Our target was a bacterial DUF4404 domain-containing protein. The site on it was a mostly helical surface, where leucines and a phenylalanine lay among serines and charged side chains.

The target sequence: MIQDRLDKIEDKLKQSNTIKDNDKAELLNLVKTLRKEIADLSRTHHEQAESVAGFAELSAHEATRSEKSLELFNLSIEGLTSSVQGFEVSHPRLVELINTFCTMLARLGI

The starting design, an 80-residue minibinder: SALEEAVGLLEEMLENPEKAKEIAKKVEKVVEKANESPEVKFGIKYFAAGIRQGAKDLDNPYEFGREVLKKARKELAASQ

All structures and changes in binding here were computed, and none was measured in an experiment.

The binder met the target mainly through its third helix. There, binder E39 reached target Q48 and S51, binder Y46 lay among target L58, L72 and L75, and binder R52 and Q53 engaged target E71. Each step was made on the best design so far, which we'll call the baseline, and compared with it.

## Step 1: Position 53

We began with Q to H at position 53, which was computed to be unfavorable. The glutamine had hydrogen-bonded to target S69 and E71 and rested against L72. Histidine kept only the bond to E71, and binder D57 also lost its packing against target H61. Perhaps the rigid ring covered this patch less well than a flexible amide. The glutamine stayed.

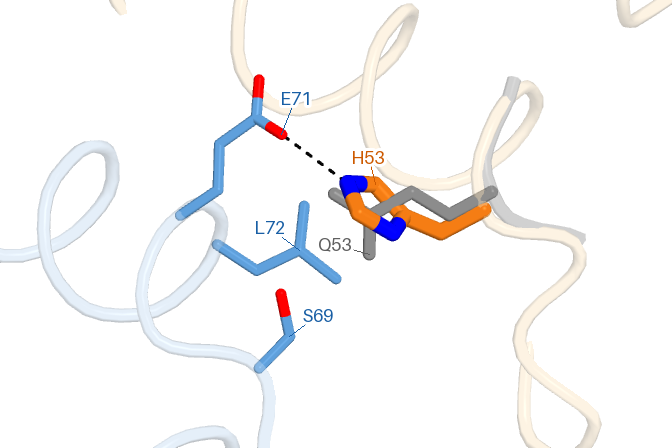
Q to H at position 53, with the old side chain gray, the new one orange, and target S69, E71 and L72 blue. Each close-up shows one of several predicted models, with close polar atoms joined by dashes; the text goes by what most predictions agree on, which may be fewer bonds.

## Step 2: Positions 43 and 60

G to F at position 43, together with N to D at position 60, gave a poorer predicted binder, and neither was kept. On helix 3, the glycine had only grazed target F55, whereas the new ring packed against F55 and L58. Loop position 60 lost a faint contact with target H61. Meanwhile, binder E39 lost its hydrogen bond to target Q48, and binder F42 shifted from target E78 toward F55 and L75. The added bulk may have disturbed its neighbors, though neither replacement was tested alone.

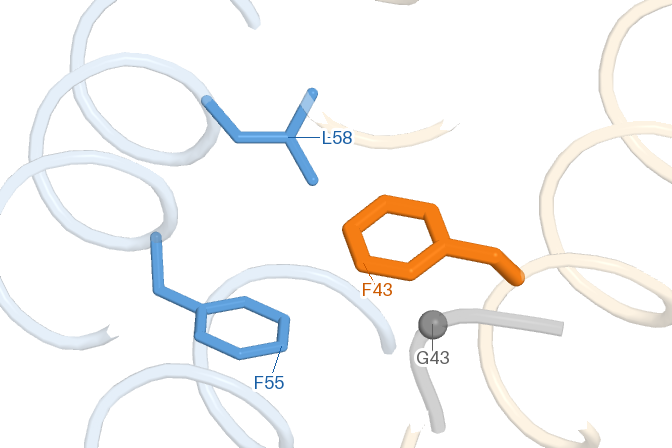
G to F at position 43, beside target F55 and L58.

## Step 3: Positions 28, 39, 43 and 57

Next came E to L at position 28, E to Q at 39, G to N at 43 and D to N at 57. The set was strongly disfavored by the calculation and dropped. Previously, binder E28 had sat near target E71, binder E39 had hydrogen-bonded to target Q48 and S51, and binder D57 had leaned on target H61. Now the binder could not be placed reliably, so there were no new contacts to tell us which replacement mattered.

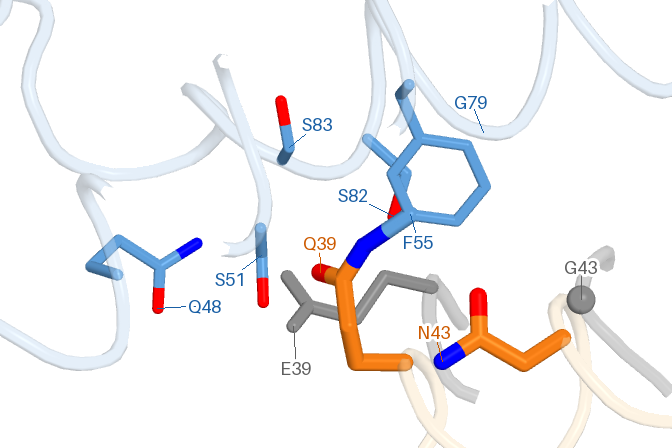
E to Q at position 39 and G to N at 43, with target Q48, S51, F55 and S83.

## Step 4: Position 46

Y to Q at position 46, on its own, was predicted to be severely damaging. From the middle of helix 3, the tyrosine had packed against target L58, E62, L72, L75 and S76 while hydrogen-bonding to E62. With glutamine, no dependable binding arrangement emerged. An amide can form hydrogen bonds, but it probably could not replace a broad aromatic face among those leucines. The baseline kept its tyrosine.

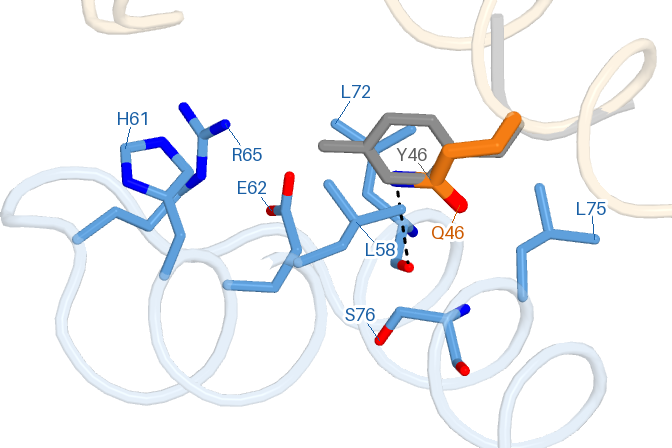
Y to Q at position 46, among target L58, E62, L72, L75 and S76.

## Step 5: Position 56

K to D at position 56 was computed to be favorable. In the loop after helix 3, the lysine had used its backbone to hydrogen-bond to target R65. The aspartate made no lasting contact, so the contacts did not explain the gain. One possibility is that removing a positive charge near that arginine helped. This design became the baseline.

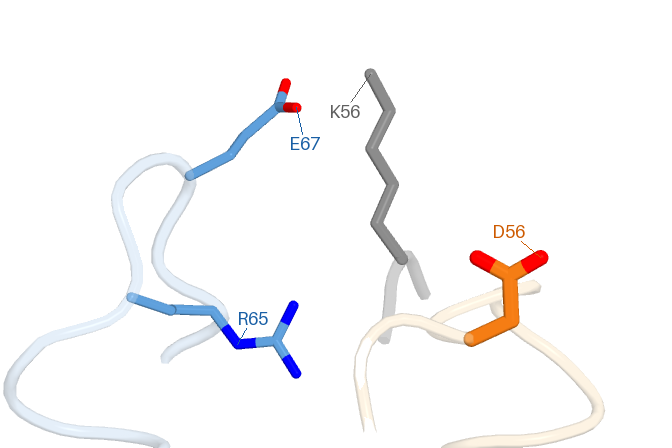
K to D at position 56, with target R65 and E67.

## Step 6: Positions 36 and 39

With E to I at position 36 and E to D at position 39, the design was expected to be a stronger binder. Loop position 36 had no persistent target contact before or after. At 39, the shorter acid kept the hydrogen bond to target S51 and the packing against S82 and S83, but let go of Q48 and F55. Binder F42 also gained contact with target L75. Aspartate may have fitted the serines more neatly, although the credit could not be divided. Both replacements were carried forward.

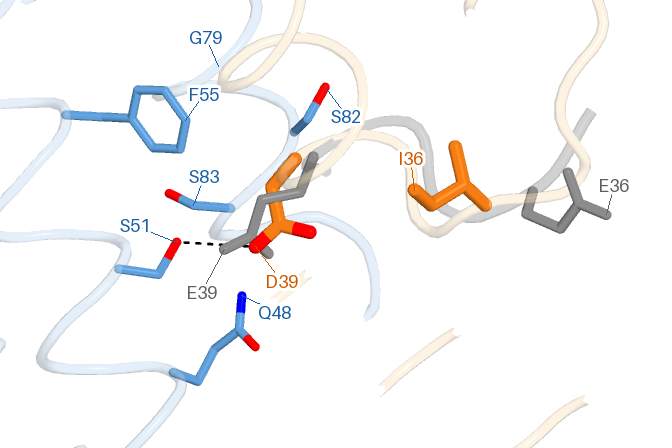
E to D at position 39 and E to I at 36, with target Q48, S51, F55, S82 and S83.

## Step 7: Position 50

G to A at position 50 was predicted to be tolerated, with essentially no change. The added methyl group turned a glancing contact with target L72 into real packing. Alanine also generally suits a helix better than glycine, yet no clear benefit appeared, and the baseline stood.

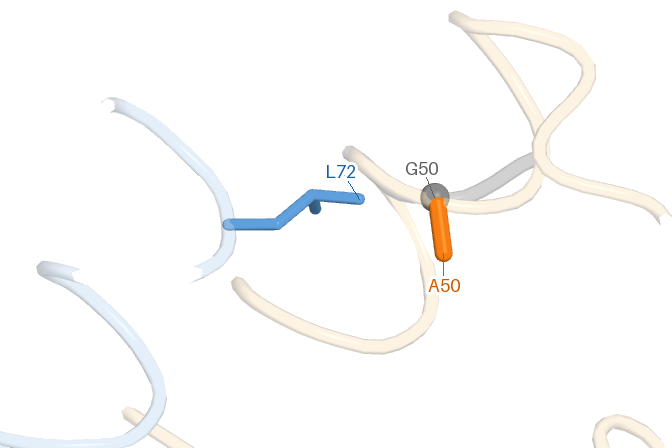
G to A at position 50, next to target L72.

## Step 8: Positions 46 and 53

Y to Q at position 46, now paired with Q to I at position 53, gave a much poorer predicted binder and was discarded. Binder Q46 touched target L58 and hydrogen-bonded to the backbone of target L72 and S76, but lacked the tyrosine's bond to E62 and its packing against L72 and L75. Binder I53 lay against target E71 and L72 without the former hydrogen bonds. Given step 4, losing the tyrosine was probably enough to account for this.

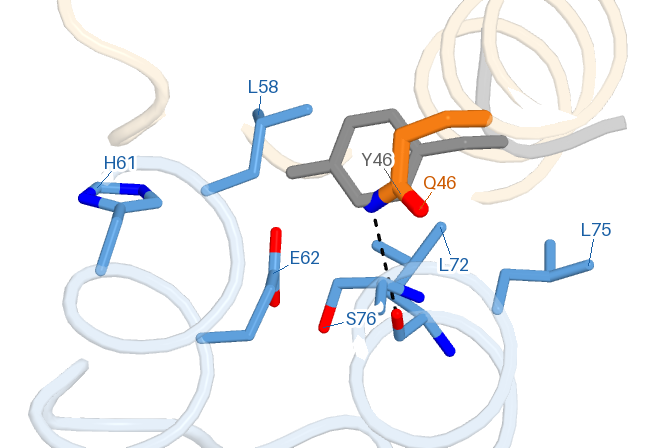
Y to Q at position 46, with target L58, E62, L72, L75 and S76.

## Step 9: Positions 43, 46, 49 and 50

Along helix 3 came G to M at position 43, Y to L at 46, A to K at 49 and G to F at 50. The combination was computed to be highly unfavorable and was not retained. The small residues had only brushed the target, around F55, E71, L72 and L75, and after the replacements the binder's placement was uncertain. Crowding at a close approach, loss of the tyrosine, or both could have been responsible.

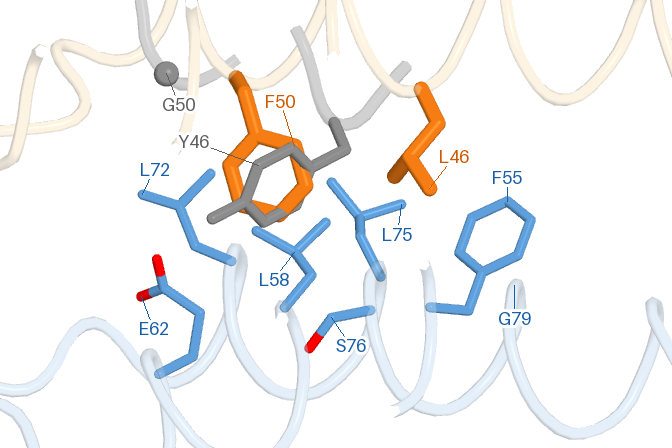
Y to L at position 46 and G to F at 50, with target L58, E62, L72 and L75.

## Step 10: Positions 13 and 38

M to I at position 13 and P to K at position 38 were computed to be neutral together. Position 13, in helix 1, did not engage the target, and lysine at 38 skimmed target S82 and Q85 just as proline had. A hydrogen bond appeared between binder D57 and target H61, but the baseline did not change.

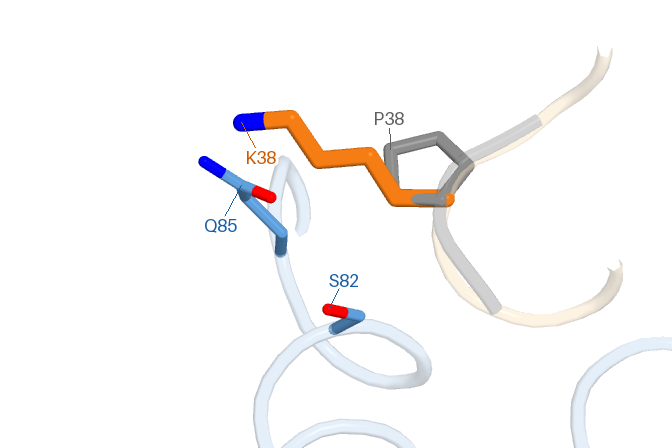
P to K at position 38, near target S82 and Q85.

## Step 11: Positions 49, 53, 58 and 59

This step combined A to I at position 49, Q to V at 53, L to W at 58 and D to A at 59. The result was expected to be a far weaker binder and was set aside. Binder I49 gained packing against target L72, but binder V53 could not hydrogen-bond to target S69 and E71. In the loop, the tryptophan scarcely reached target R65, and the alanine gave up a salt bridge to target K12. Trading polar partners for so little hydrophobic contact may have been the collective cost.

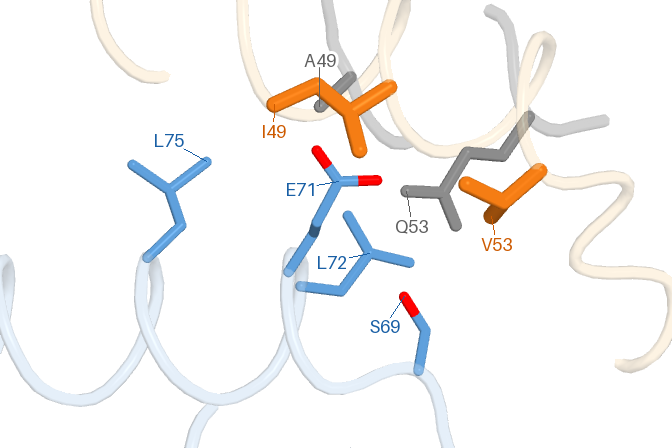
Q to V at position 53 and A to I at 49, with target S69, E71, L72 and L75.

## Step 12: Positions 39 and 42

D to T at position 39 with F to A at position 42 was predicted to be tolerated, without a gain. Losing the ring removed packing against target L75 and G79. Threonine exchanged the bond to target S51 for bonds to S82 and touched F55, while binder K45 formed a salt bridge with target E78. Gains and losses may have cancelled, and the pair was not adopted.

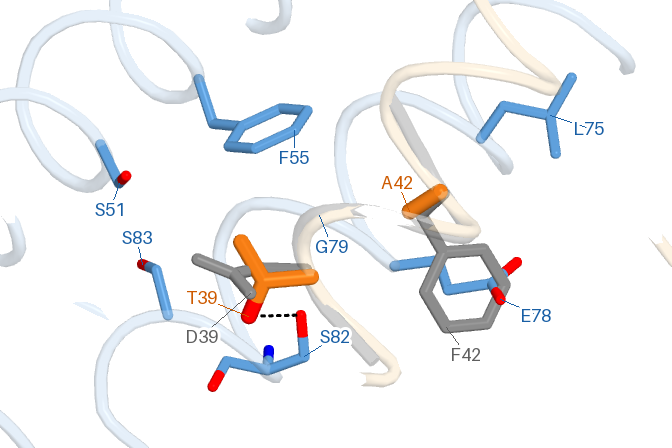
D to T at position 39 and F to A at 42, with target S51, F55, L75, E78 and S82.

## Step 13: Position 46

Y to E at position 46 was heavily disfavored by the calculation. Notice that glutamate still reached target L58, L72, L75 and S76. But it put a negative charge among leucines and close to target E62, where tyrosine had offered a hydrogen bond. Charge burial and repulsion were the likely penalties, and the tyrosine remained.

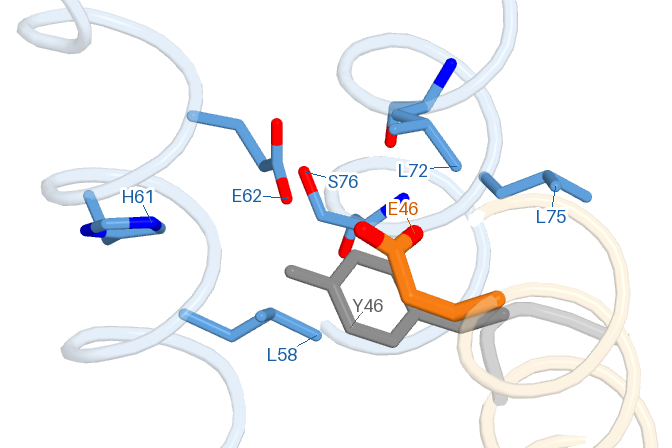
Y to E at position 46, among target L58, E62, L72, L75 and S76.

## Step 14: Positions 6, 50, 53 and 56

Then came A to L at position 6, G to A at 50, Q to E at 53 and D to L at 56. Together they were predicted to be advantageous, and all entered the baseline. Neither leucine made a sustained target contact. Binder A50 packed against target L72, while binder E53 left that leucine and kept the bond to target S69, despite the like charge of nearby E71. In the loop, the backbone of binder A55 bonded to target R65, and binder D57 to target H61. Better seating of the loop may have helped, but no single replacement could be credited, and A50 alone had been neutral.

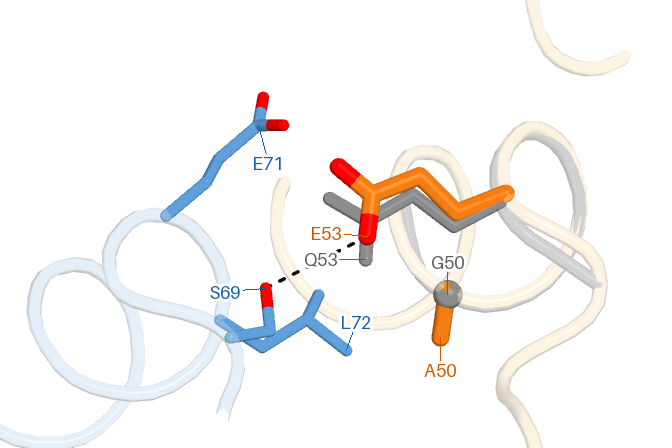
Q to E at position 53 and G to A at 50, with target S69, E71 and L72.

## Step 15: Position 57

D to H at position 57 produced a poorer predicted binder. Both side chains hydrogen-bonded to target H61, and histidine added packing there while removing a like charge near target E62. However, it gave up the salt bridge to target R65, and binder L58 lost contact with target L58 and H61. Those losses plausibly outweighed the gains, and the aspartate stayed.

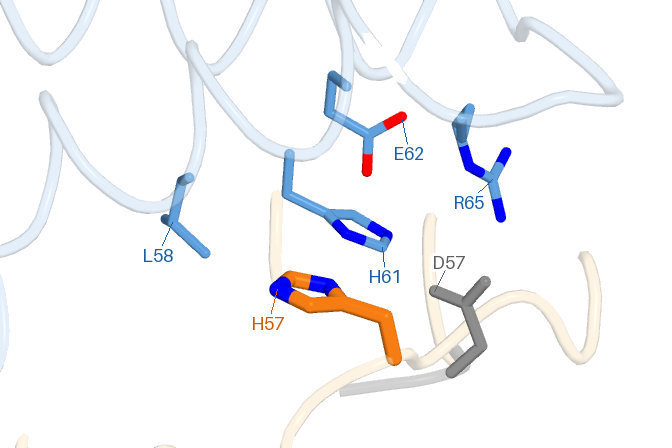
D to H at position 57, with target L58, H61, E62 and R65.

## Step 16: Position 45

K to I at position 45 was computed to make little difference. Both residues packed from helix 3 against target L75, suggesting that lysine's hydrocarbon stem was doing a job isoleucine could also do. The baseline kept the lysine.

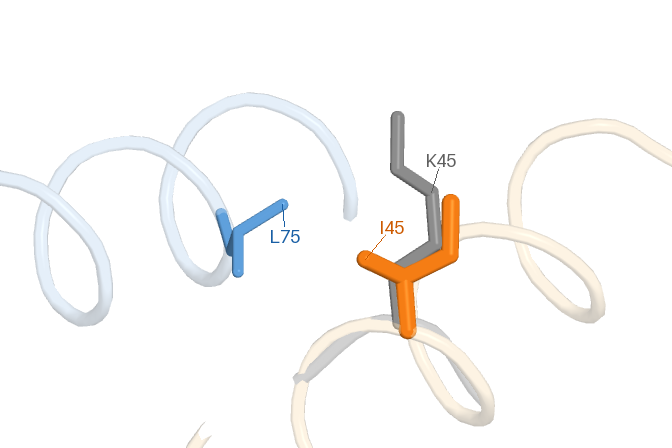
K to I at position 45, beside target L75.

## Step 17: Positions 39, 42, 48 and 52

D to E at position 39, F to I at 42, A to V at 48 and R to Q at 52 were jointly predicted to be very damaging, and none was kept. Glutamate preserved the aspartate's contacts, isoleucine exchanged target L75 for F55, and valine did not engage the target. The clearest loss was binder R52's salt bridge to target E71. That arginine may also have offset the repulsion between binder E53 and the same glutamate, though its role was not isolated.

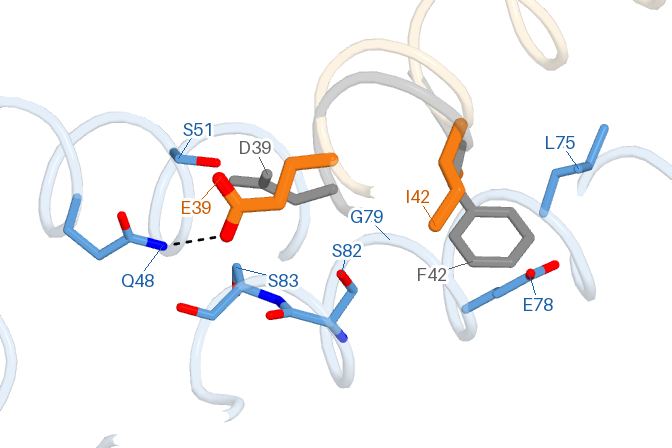
D to E at position 39 and F to I at 42, with target Q48, S51, L75, E78 and S82.

## Step 18: Positions 38, 39, 42 and 52

With P to K at position 38, D to K at 39, F to S at 42 and R to Q at 52, the design was expected to be a much weaker binder and was dropped. Both lysines packed against target S82, but binder K39 lacked the hydrogen bond to target S51. The small serine hardly reached the surface that phenylalanine had covered. Again the salt bridge to target E71 disappeared, a suggestive repeat, although positions 39 and 42 had changed both times too.

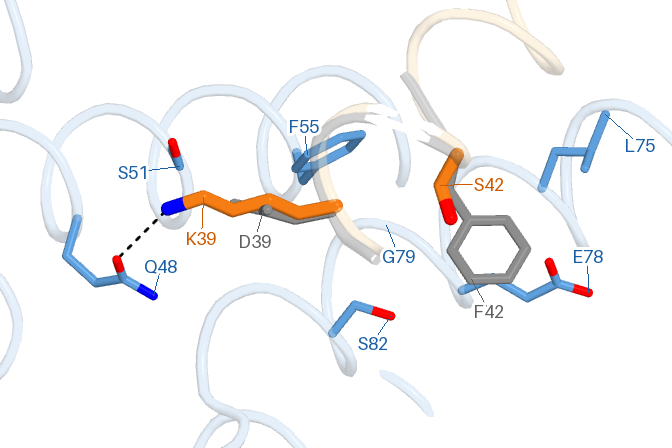
D to K at position 39 and F to S at 42, with target Q48, S51, L75, E78 and S82.

## Step 19: Position 53

E to N at position 53 was predicted to be tolerated, leaving the baseline in place. Asparagine gave up the hydrogen bond to target S69 and formed one to E71, where there had been like charges. That was apparently an even trade.

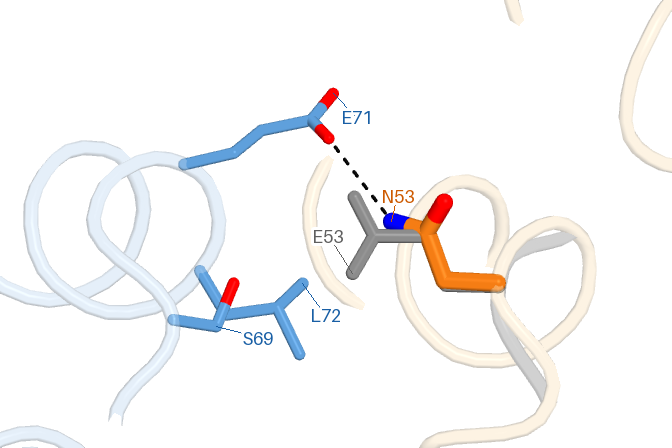
E to N at position 53, with target S69, E71 and L72.

## What this target wants

The best design overall came from step 14, and it was a far better predicted binder than the start. It carried L6, I36, D39, A50, E53 and L56.

Its sequence: SALEELVGLLEEMLENPEKAKEIAKKVEKVVEKANISPDVKFGIKYFAAAIREGALDLDNPYEFGREVLKKARKELAASQ

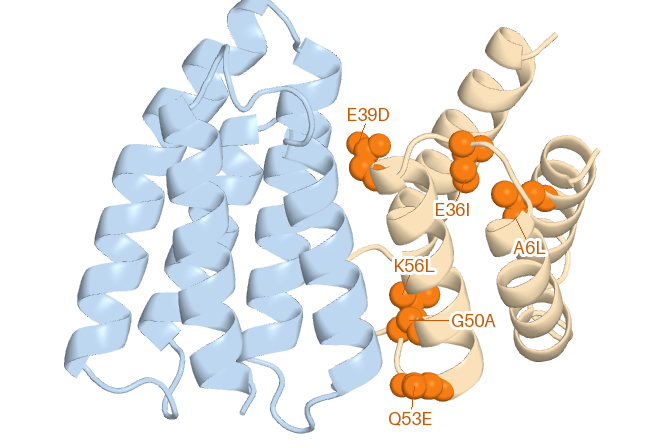
The whole final complex, with the target pale blue, the binder pale orange, and side chains that differ from the start as orange spheres.

So what should we take away? Above all, the predictions favored tyrosine at binder position 46, with its ring among target L58, L72 and L75 and a hydrogen bond to target E62. They preferred aspartate to histidine at 57, facing target H61 and R65, and something other than lysine at 56. Less directly, they supported arginine at 52, opposite target E71.

Around that core, they favored a short polar residue at 39, aspartate or threonine, and an amide or acid at 53. Position 45 accepted lysine or isoleucine, and phenylalanine at 42 could give way to alanine when threonine occupied 39. Small residues looked safest at 43, 49 and 50, although bulky ones were tried only in combinations.

The predictions argued most clearly against glutamine or glutamate at 46 and histidine at 53 or 57. More tentatively, they argued against crowding helix 3 or exchanging its hydrogen bonds and salt bridge for hydrophobic bulk.